# Side-chain replacements in a nanobody against the acetylase RimI

The target was the ribosomal protein S18 acetylase RimI from a Clostridiales bacterium. Its modelled binding site comprised a helix bearing charged, polar and nonpolar side chains, together with neighbouring strands and loops.

Target sequence: MEEKFICKIASPEEMDRKWDYEIESNPSDRDNWITWKAEAISGRLSGVSLPYYGILDGNIICEATAFIRQDLLPDCRDVMDEHTAYLGAFRTVEAWRGRGYFSRLFSFMLEDLKQRGFTKFLLGVEPEETVNQSIYAHWGFTELVKSGTNTYPDGTVIRVDYYLKQ

Starting nanobody sequence: QVQLVETGGGLVQAGGSLRLSCAASGNISVLVMMGWFRQAPGKQRELVAAIFLLDLTVYADSVKGRFTISRDNTKGSVYLQMNSLKPEDTAVYYCAARELRIRPGPKPYWGRGTQVTVSS

Structure prediction before any mutation:
């Protein structure tokens, strides 16, 4: 049977349904997911971000988000210009990983962003995520432009390397 | 690290007003959203109001028109003006803040909460 996979920018209504599902599916971390939903939808409505969904037979199976207001990004604005988009919030539902769906979504996102005038793309990866680093390097994210740290609310400090693709 | 401290809770008669304040300290430059959640006894914590970049605000339907969220960008403080208070607004009110959710891992910051009690 042929599977129908489409890529699109998520509507606020699609986001509302997707995030409500995540909240219901994660009861032990409900407060985190509720605050995350509020942030994500606000980013879409304000124009700070563009969330992209990969949808297989009506089910949202992967997502990526472009953050396109470089002047408002706290961690990265010193290495971005008005033609740079920050790419993050990458997720693929576990059952569908490793089948190329996220790569198709990622290509769709980059093409849409190019049509919107973005010519440079930035992402962050932890140094310990060597598999992800290799994947991103294969996609052309090879220029290390910044290294920094993030501190989680529990005090955990992680290091982040920021890579650019032109 | 970010620490959030709420003040301004208390006992008030129905129809009255209170103003909650949340002071953020630490690495506050990373925060893109601050807001207020509340938890009444025996209920789950719920969003009351939040303020995001470019001063975009969101409100729960139950408080719209009665509550106003605002912030002082220079101090990293957020305020909740609560007017026309009702007994059903009785709850512990928590300040919350988020970094931009670019990666798995970062969770919201929470204050310890301040009690608001509205008597009839």
């Amino acid at each position: 049977m042929e599977e129908k996979f489409i890529c699109k920018i998520a509507s606020p209504e699609e986001m509302d349904r997707k995030w409500d599902y995540e909240i219901e599916s994660n009861p032990s971390d409900r407060d985190n997911w509720i605050t995350w939903k509020a942030e994500a939808i606000s980013g879409r409505l304000s124009g700070v971000s563009l969330p992209y969904y990969g949808i297989l037979d009506g089910n949202i199976i992967c997502e990526a988000t472009a953050f396109i207001r470089q002047d408002l990004l706290p961690d990265c604005r010193d290495v971005m210009d008005e033609h740079t988009a920050y790419l993050g919030a990458f997720r693929t539902v576990e059952a569908w990983r490793g089948r190329g769906y996220f790569s198709r979504l990622f290509s769709f996102m980059l093409e849409d962003l190019k049509q919107r005038g973005f010519t440079k793309f930035l992402l962050g990866v932890e140094p310990e995520e060597t598999v992800n680093q290799s994947i991103y390097a294969h996609w052309g994210f090879t220029e290390l432009v910044k290294s920094g740290t993030n501190t989680y609310p529990d005090g955990t400090v992680i290091r982040v390397d920021y890579y650019l693709k032109q | 690290q970010v620490q959030l401290v709420e003040t301004g809770g208390g006992l008030v008669q129905a129809g009255g007003s209170l103003r909650l304040s949340c002071a953020a300290s630490g690495n506050i430059s990373v925060l893109v959203m601050m807001g207020w959640f509340r938890q009444a006894p025996g209920k789950q914590r719920e969003l009351v109001a939040a303020i995001f970049l470019l001063d975009l605000t969101v409100y729960a339907d139950s408080v719209k028109g009665r509550f106003t969220i605002s912030r002082d960008n220079t101090k990293g403080s957020v305020y909740l003006q609560m007017n026309s208070l009702k007994p059903e607004d009785t709850a512990v009110y928590y300040c919350a803040a988020r970094e931009l959710r670019i990666r798995p891992g970062p969770k919201p910051y929470w204050g310890r909460g301040t009690q608001v009690t509205v008597s009839s």

Residues were numbered sequentially along each chain, without an antibody numbering scheme. Every structure and every effect on binding described here came from computation rather than measurement.

Initially, the nanobody's CDR2 residues F52 and L56 lay against the target helix around S42 and S46. In CDR3, R98 formed a salt bridge with target E39, while I102 rested against target F67 and Y86.

## Design 1: F52K+L56F+I102T

Predicted binding after F52K+L56F+I102T was greatly reduced, and the starting sequence remained the incumbent, the best design so far. No reliable complex emerged. Placing charged lysine and polar threonine at sites previously filled by hydrophobic side chains may have been costly, but the replacements could not be judged separately.

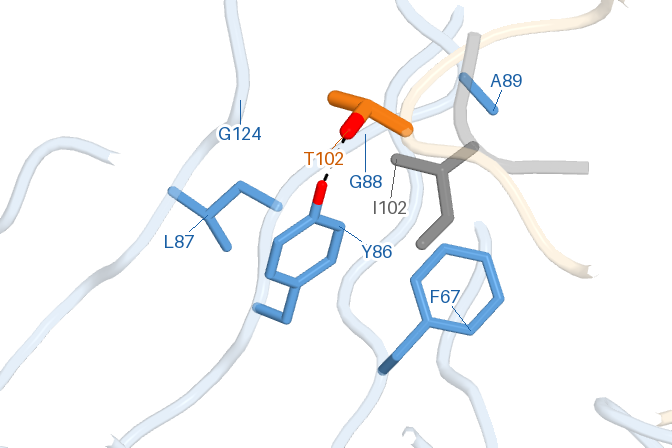
Binder replacement I102T, with the old side chain gray, the new one orange, and target residues including F67, Y86 and A89 blue. Throughout, dashed lines are the polar contacts of just the one model drawn; the text counts only contacts that most of the models share.

## Design 2: R98Q

In the case of R98Q, predicted binding improved. Arginine had hydrogen-bonded to target N32 and T35 and paired with E39; glutamine instead hydrogen-bonded to target W36 and lay against E39. Binder K107 and P108 also gained contact with W36, although K107 lost its salt bridge to target D29. In this setting, the shorter, neutral side chain perhaps let CDR3 settle against the tryptophan. This design became the incumbent.

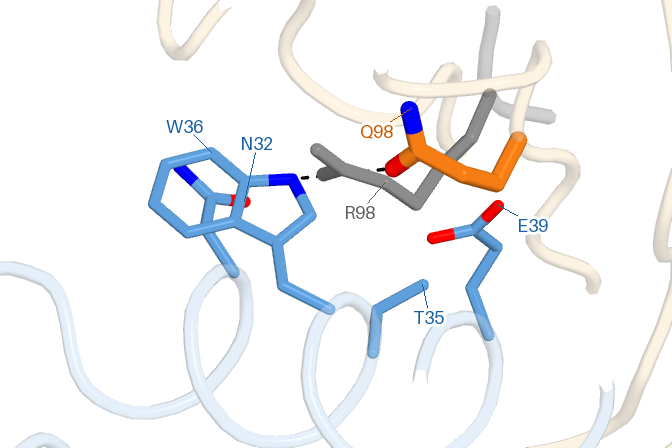
Binder replacement R98Q beside target N32, T35, W36 and E39.

## Design 3: L56D

The consequence of L56D was much weaker predicted binding, and the incumbent stood. Leucine had rested on target S42, whereas the aspartate variant could not be placed with confidence. Because this replacement came alone, it suggested that a short, charged side chain, costly to strip of water, suited this stretch of helix poorly.

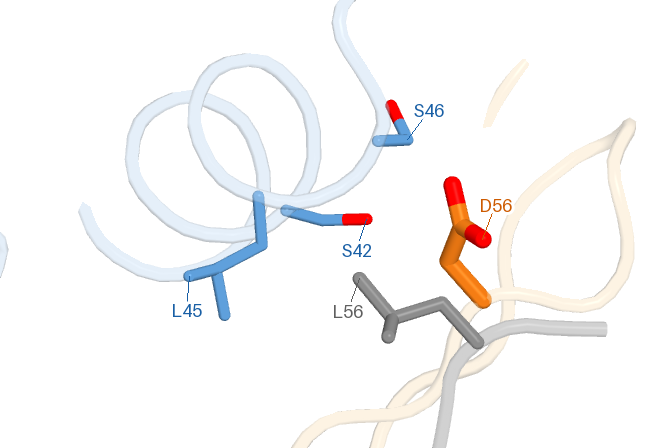
Binder replacement L56D beside target S42, L45 and S46.

## Design 4: F52Y+L54W+R103Y

Binding after F52Y+L54W+R103Y was predicted to fall sharply, so the set was discarded. In CDR2, Y52 added a hydrogen bond to target E39, but W54 found no stable partner. In CDR3, Y103 gave up arginine's hydrogen bonds to target Y86 and N150, and binder I102 lost its backbone hydrogen bond to target A89. These losses plausibly outweighed the gain.

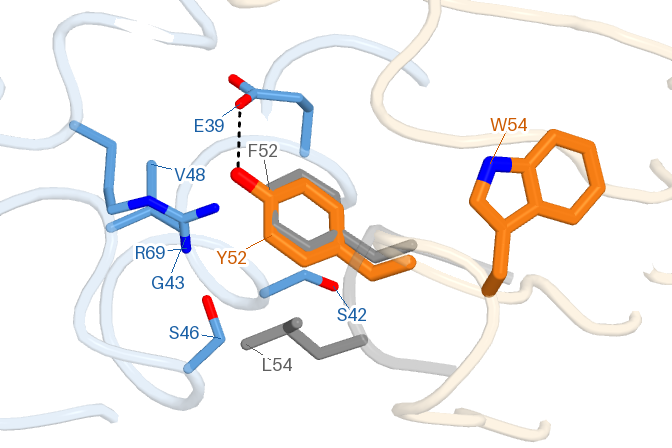
Binder replacements F52Y+L54W near target E39, S42, S46 and R69.

## Design 5: F52W+L53V+I102V

As for F52W+L53V+I102V, predicted binding was essentially unaffected, leaving the incumbent in place. Binder W52 hydrogen-bonded to target S46, and the smaller valines kept most of their predecessors' contacts, V53 with target L72 and V102 with target F67 and Y86. Binder R103 lost its hydrogen bonds, possibly offsetting any benefit.

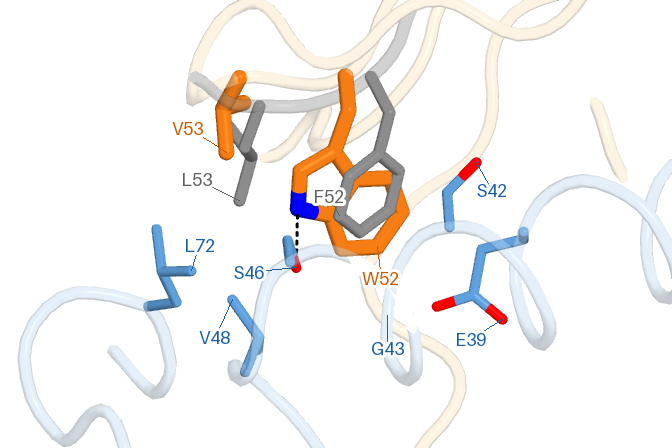
Binder replacements F52W+L53V near target S42, S46, V48 and L72.

## Design 6: V30P+L56Y+K107L

The predicted consequence of V30P+L56Y+K107L was strengthened binding, and this design became the incumbent. In CDR1, P30 met target L72, where valine had made no lasting contact. Binder Y56 extended across target A38, I41, S42 and L45, whereas leucine had reached only S42. Binder L107 left target W36 and merely grazed P153.

Broader nonpolar coverage by the proline and tyrosine rings was a reasonable explanation. However, the whole nanobody also shifted, bringing framework L47 against target D31, so no single replacement could take the credit.

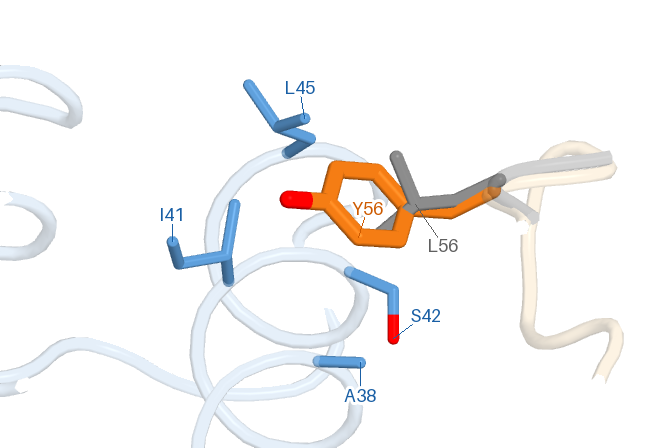
Binder replacement L56Y beside target A38, I41, S42 and L45, with the old binder superimposed on the new pose.

## Design 7: I28L+R103G

Predicted binding after I28L+R103G was about unchanged, and the incumbent was retained. Binder I28 had only brushed target R77, and L28 made no steady contact. Binder R103 was by now only loosely associated with target N150, Y152 and V160, which probably explained why removing its side chain cost so little.

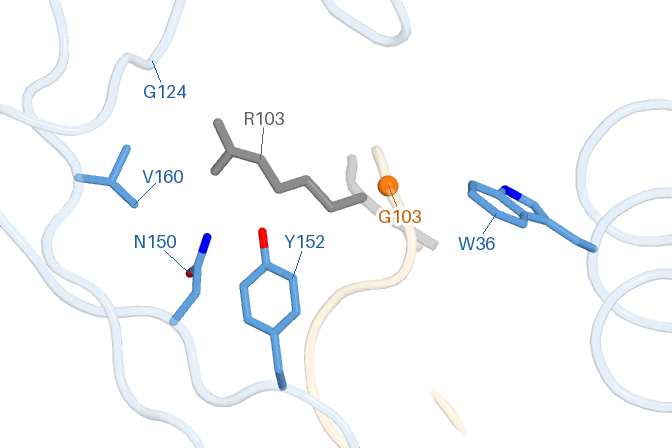
Binder replacement R103G near target W36, N150, Y152 and V160.

## Design 8: S29N+L107F

With S29N+L107F, modelled binding was largely unaffected, and neither replacement was kept. Binder N29 lost serine's hydrogen bond to target R77, and its neighbour P30 slipped off target L72. Meanwhile, the larger F107 reached target T35, perhaps compensating for the loosened CDR1.

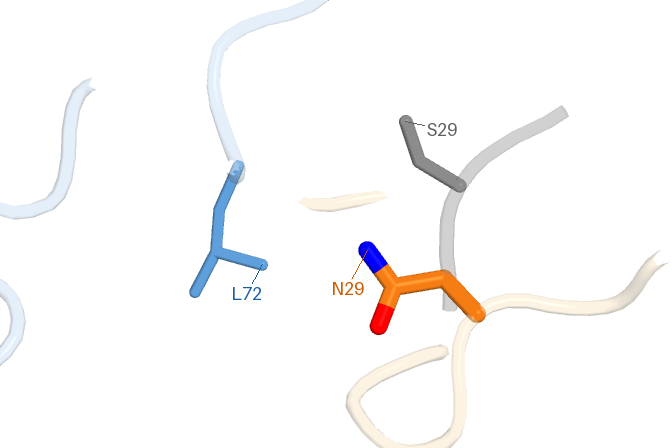
Binder replacement S29N near target L72, with the old binder superimposed on the new pose.

## Design 9: Y56R+R101A

The consequence of Y56R+R101A was greatly weakened predicted binding, and the pair was rejected. It removed both the binder's aromatic cover over target A38, I41 and L45 and a CDR3 salt bridge to target E39. Either loss could have mattered, but no dependable structure was available to distinguish them.

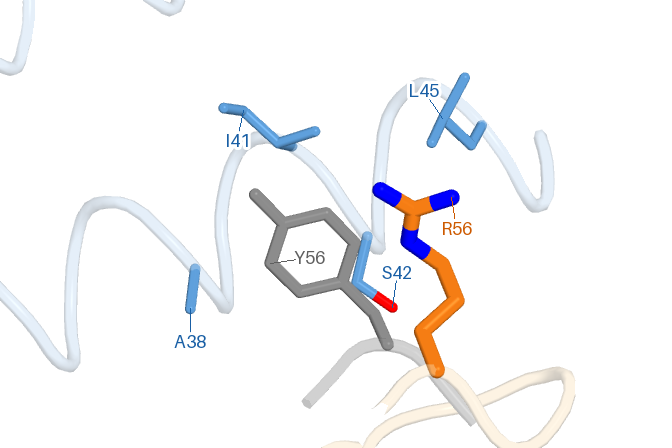
Binder replacement Y56R beside target A38, I41, S42 and L45.

## Design 10: P30I+Q98K+R101F

Binding after P30I+Q98K+R101F was computed to be roughly unchanged, so the incumbent stayed. Binder I30 touched target P74 instead of L72. Binder F101 exchanged the salt bridge with target E39 for packing against L73 and Y86, while binder K98 formed its own bridge to E39. The glutamate thus appeared to accept a positive partner from either CDR3 position.

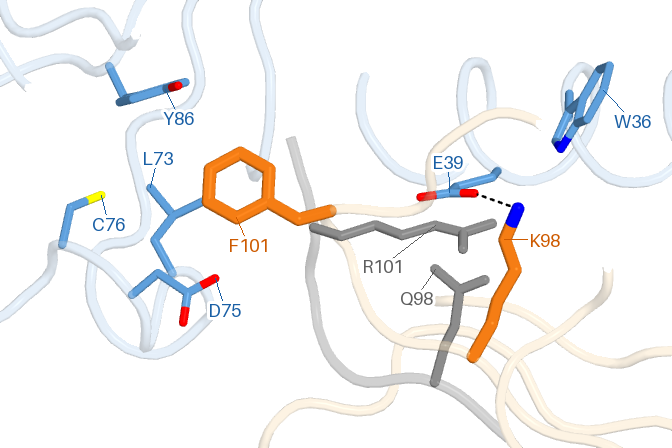
Binder replacements Q98K+R101F near target W36, E39, L73 and Y86.

## Design 11: F52T+L54Y

In the case of F52T+L54Y, predicted binding held about level, and the incumbent was kept. Binder T52 lost phenylalanine's contacts with target T35 and E39 but hydrogen-bonded to S42. Binder Y54 hydrogen-bonded to target R69, while binder L53 withdrew from target S46 and V48. New polar contacts seemingly helped balance the lost packing.

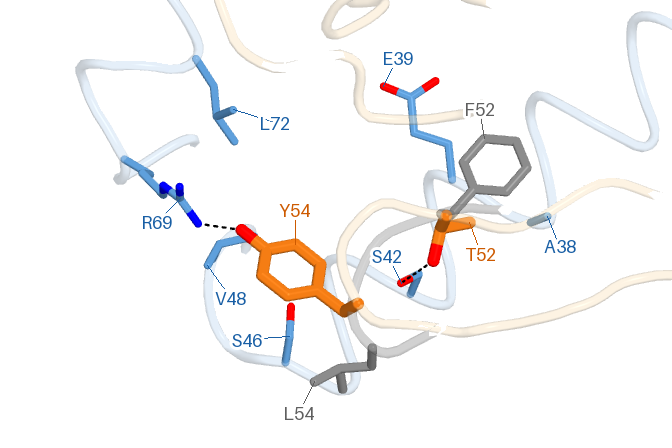
Binder replacements F52T+L54Y near target A38, S42, S46 and R69.

## Design 12: S29Y+Y56G+L107V

The predicted result of S29Y+Y56G+L107V was far weaker binding, and the set was dropped. Binder Y29 lost the hydrogen bond to target R77, G56 offered no side chain to the helix, and V107 remained marginal. The nanobody shifted and shed further CDR1 and CDR2 contacts. Loss of the ring at position 56 was a plausible, though unisolated, cause.

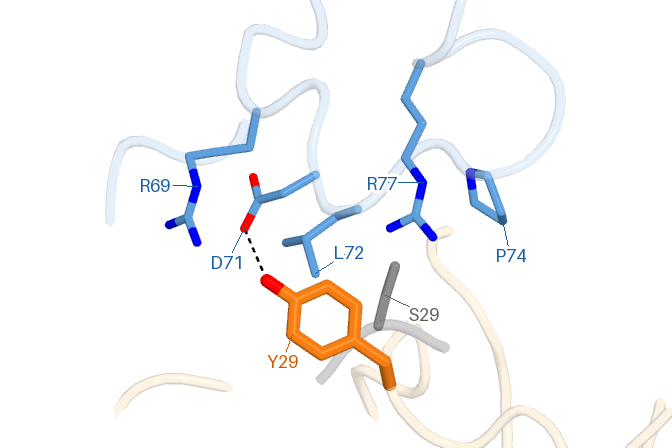
Binder replacement S29Y near target D71, L72 and R77.

## Design 13: Y56F+E99D+R101L

Predicted binding after Y56F+E99D+R101L was severely reduced, and the incumbent stood. These replacements removed the hydroxyl of binder Y56, shortened the side chain lying on target P74, and abolished a salt bridge to target E39. Unlike design 10, this one supplied no substitute positive charge. That may have mattered, but the modelled complex was too uncertain to show it.

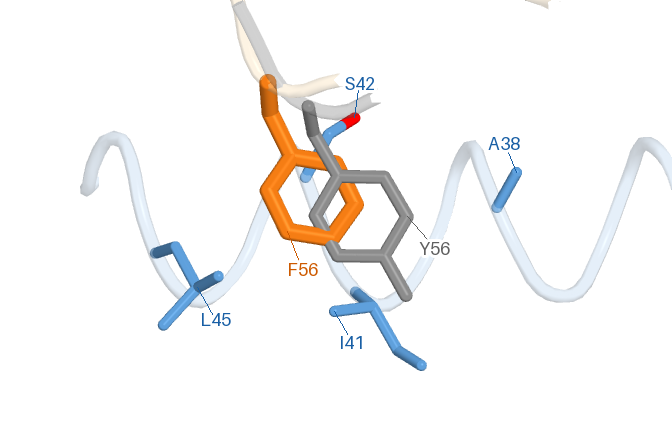
Binder replacement Y56F beside target A38, I41, S42 and L45.

## Design 14: L53F+L54H

With L53F+L54H, predicted binding suffered, so both leucines were retained. Binder F53 kept target V48 but lost S46, and binder H54 kept target S46 but lost L45. The hydrogen bond from binder S29 to target R77 also disappeared. These particular rings together apparently fitted the helix end less well than the leucines.

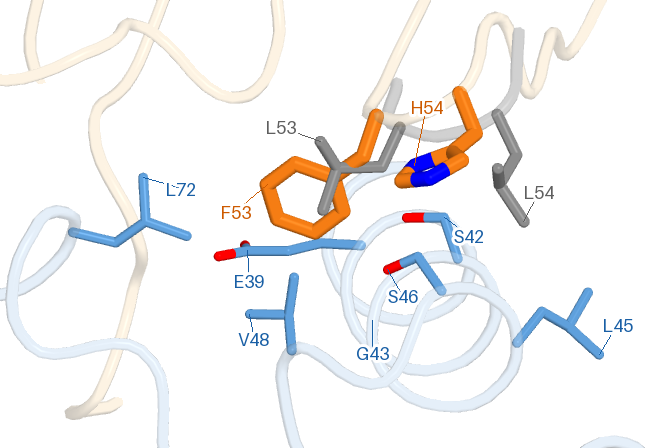
Binder replacements L53F+L54H near target L45, S46 and V48.

## Design 15: S29A+L54A+L100Y

The consequence of S29A+L54A+L100Y was broadly preserved predicted binding, with no change of incumbent. The alanines gave up the hydrogen bond to target R77 and the contact with target L45. Binder Y100 retained leucine's contacts with target V48, L72 and L73 and added F67, so fuller packing in this hydrophobic patch may have compensated.

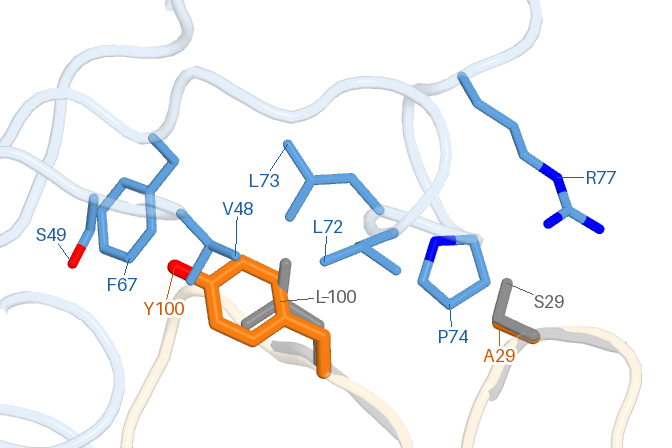
Binder replacements S29A+L100Y near target V48, F67, L72, L73 and R77.

## Design 16: Q98R+E99Y

Binding after Q98R+E99Y was predicted to improve, making this design the incumbent. Where glutamine had hydrogen-bonded to target E39, binder R98 formed a salt bridge and also hydrogen-bonded to the side chain and backbone of target T35. Binder Y99 kept the contact with target P74, offering an aromatic face of the kind that often suits proline. Binder R103 gained a hydrogen bond to the backbone of target G124.

This reversed the replacement accepted in design 2. Arginine may have fitted better once the nanobody had shifted, or tyrosine may have supplied the gain.

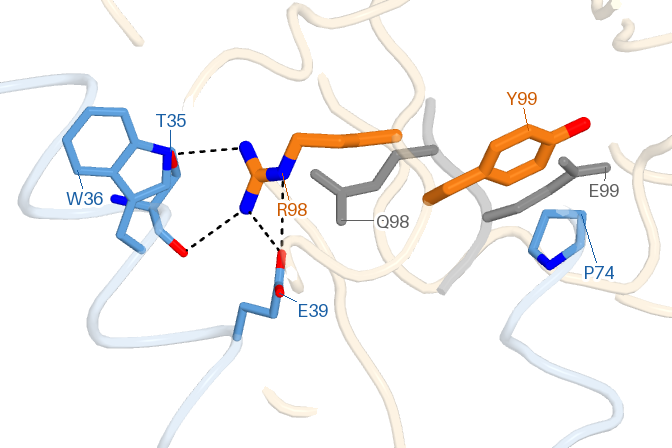
Binder replacements Q98R+E99Y beside target T35, W36, E39 and P74.

## Design 17: V32K+Y56M+P104S

As for V32K+Y56M+P104S, predicted binding suffered heavily, and the incumbent remained. Binder K32 added a salt bridge to target E39, but M56 abandoned target A38 and I41, and S104 lost the backbone hydrogen bond to target Y152. The nanobody moved, detaching its P30 from target L72 and P74. The extra charge pair apparently could not repay these losses.

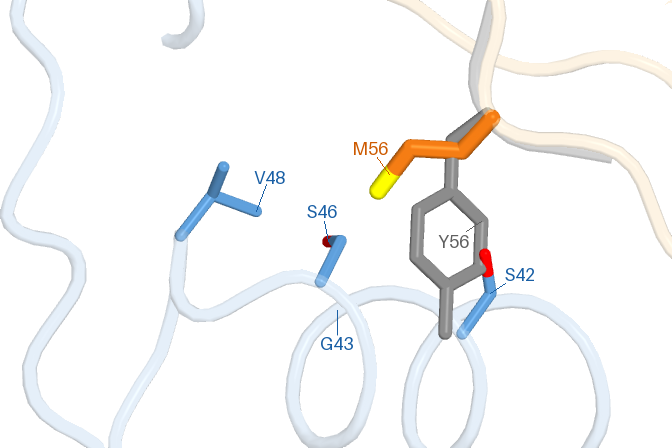
Binder replacement Y56M near target S42, G43, S46 and V48, with the old binder superimposed on the new pose.

## The final design: V30P+L56Y+E99Y+K107L

Design 16 was the best overall, with predicted binding far better than at the start and a confidently modelled interface. It carried V30P+L56Y+E99Y+K107L, position 98 having returned to arginine.

Final nanobody sequence: QVQLVETGGGLVQAGGSLRLSCAASGNISPLVMMGWFRQAPGKQRELVAAIFLLDYTVYADSVKGRFTISRDNTKGSVYLQMNSLKPEDTAVYYCAARYLRIRPGPLPYWGRGTQVTVSS

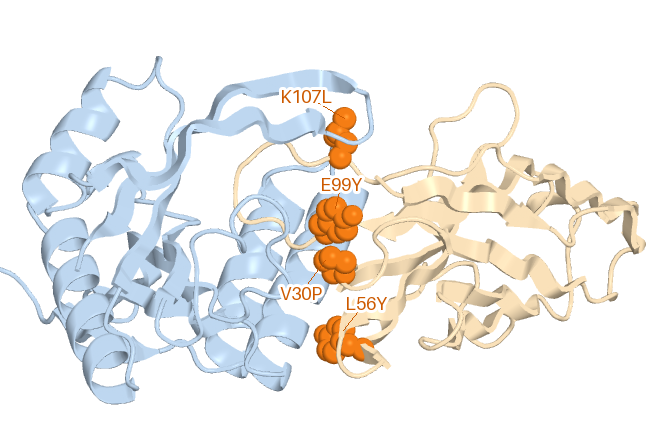
The whole final complex, with the target pale blue, the binder pale orange, and side chains differing from the start as orange spheres.

## What the predictions favored

Along the target helix, the predictions favored broad packing by binder F52, L53, L54 and Y56. Position 52 tolerated varied side chains, but every design that replaced Y56 fared much worse, although each also carried other replacements.

Target E39 was best served by a positive partner in CDR3, at position 98 or 101. Hydrophobic side chains at binder positions 100 and 102 covered the patch around target F67 and L73, while the rings of binder P30 and Y99 met the target loop at P74. Binder positions 28, 29 and 107 appeared more permissive.

The predictions argued most directly against aspartate at binder position 56. Less conclusively, they argued against combining L53F+L54H, leaving target E39 without a positive partner, and trading established contacts across several loops for an extra hydrogen bond or salt bridge.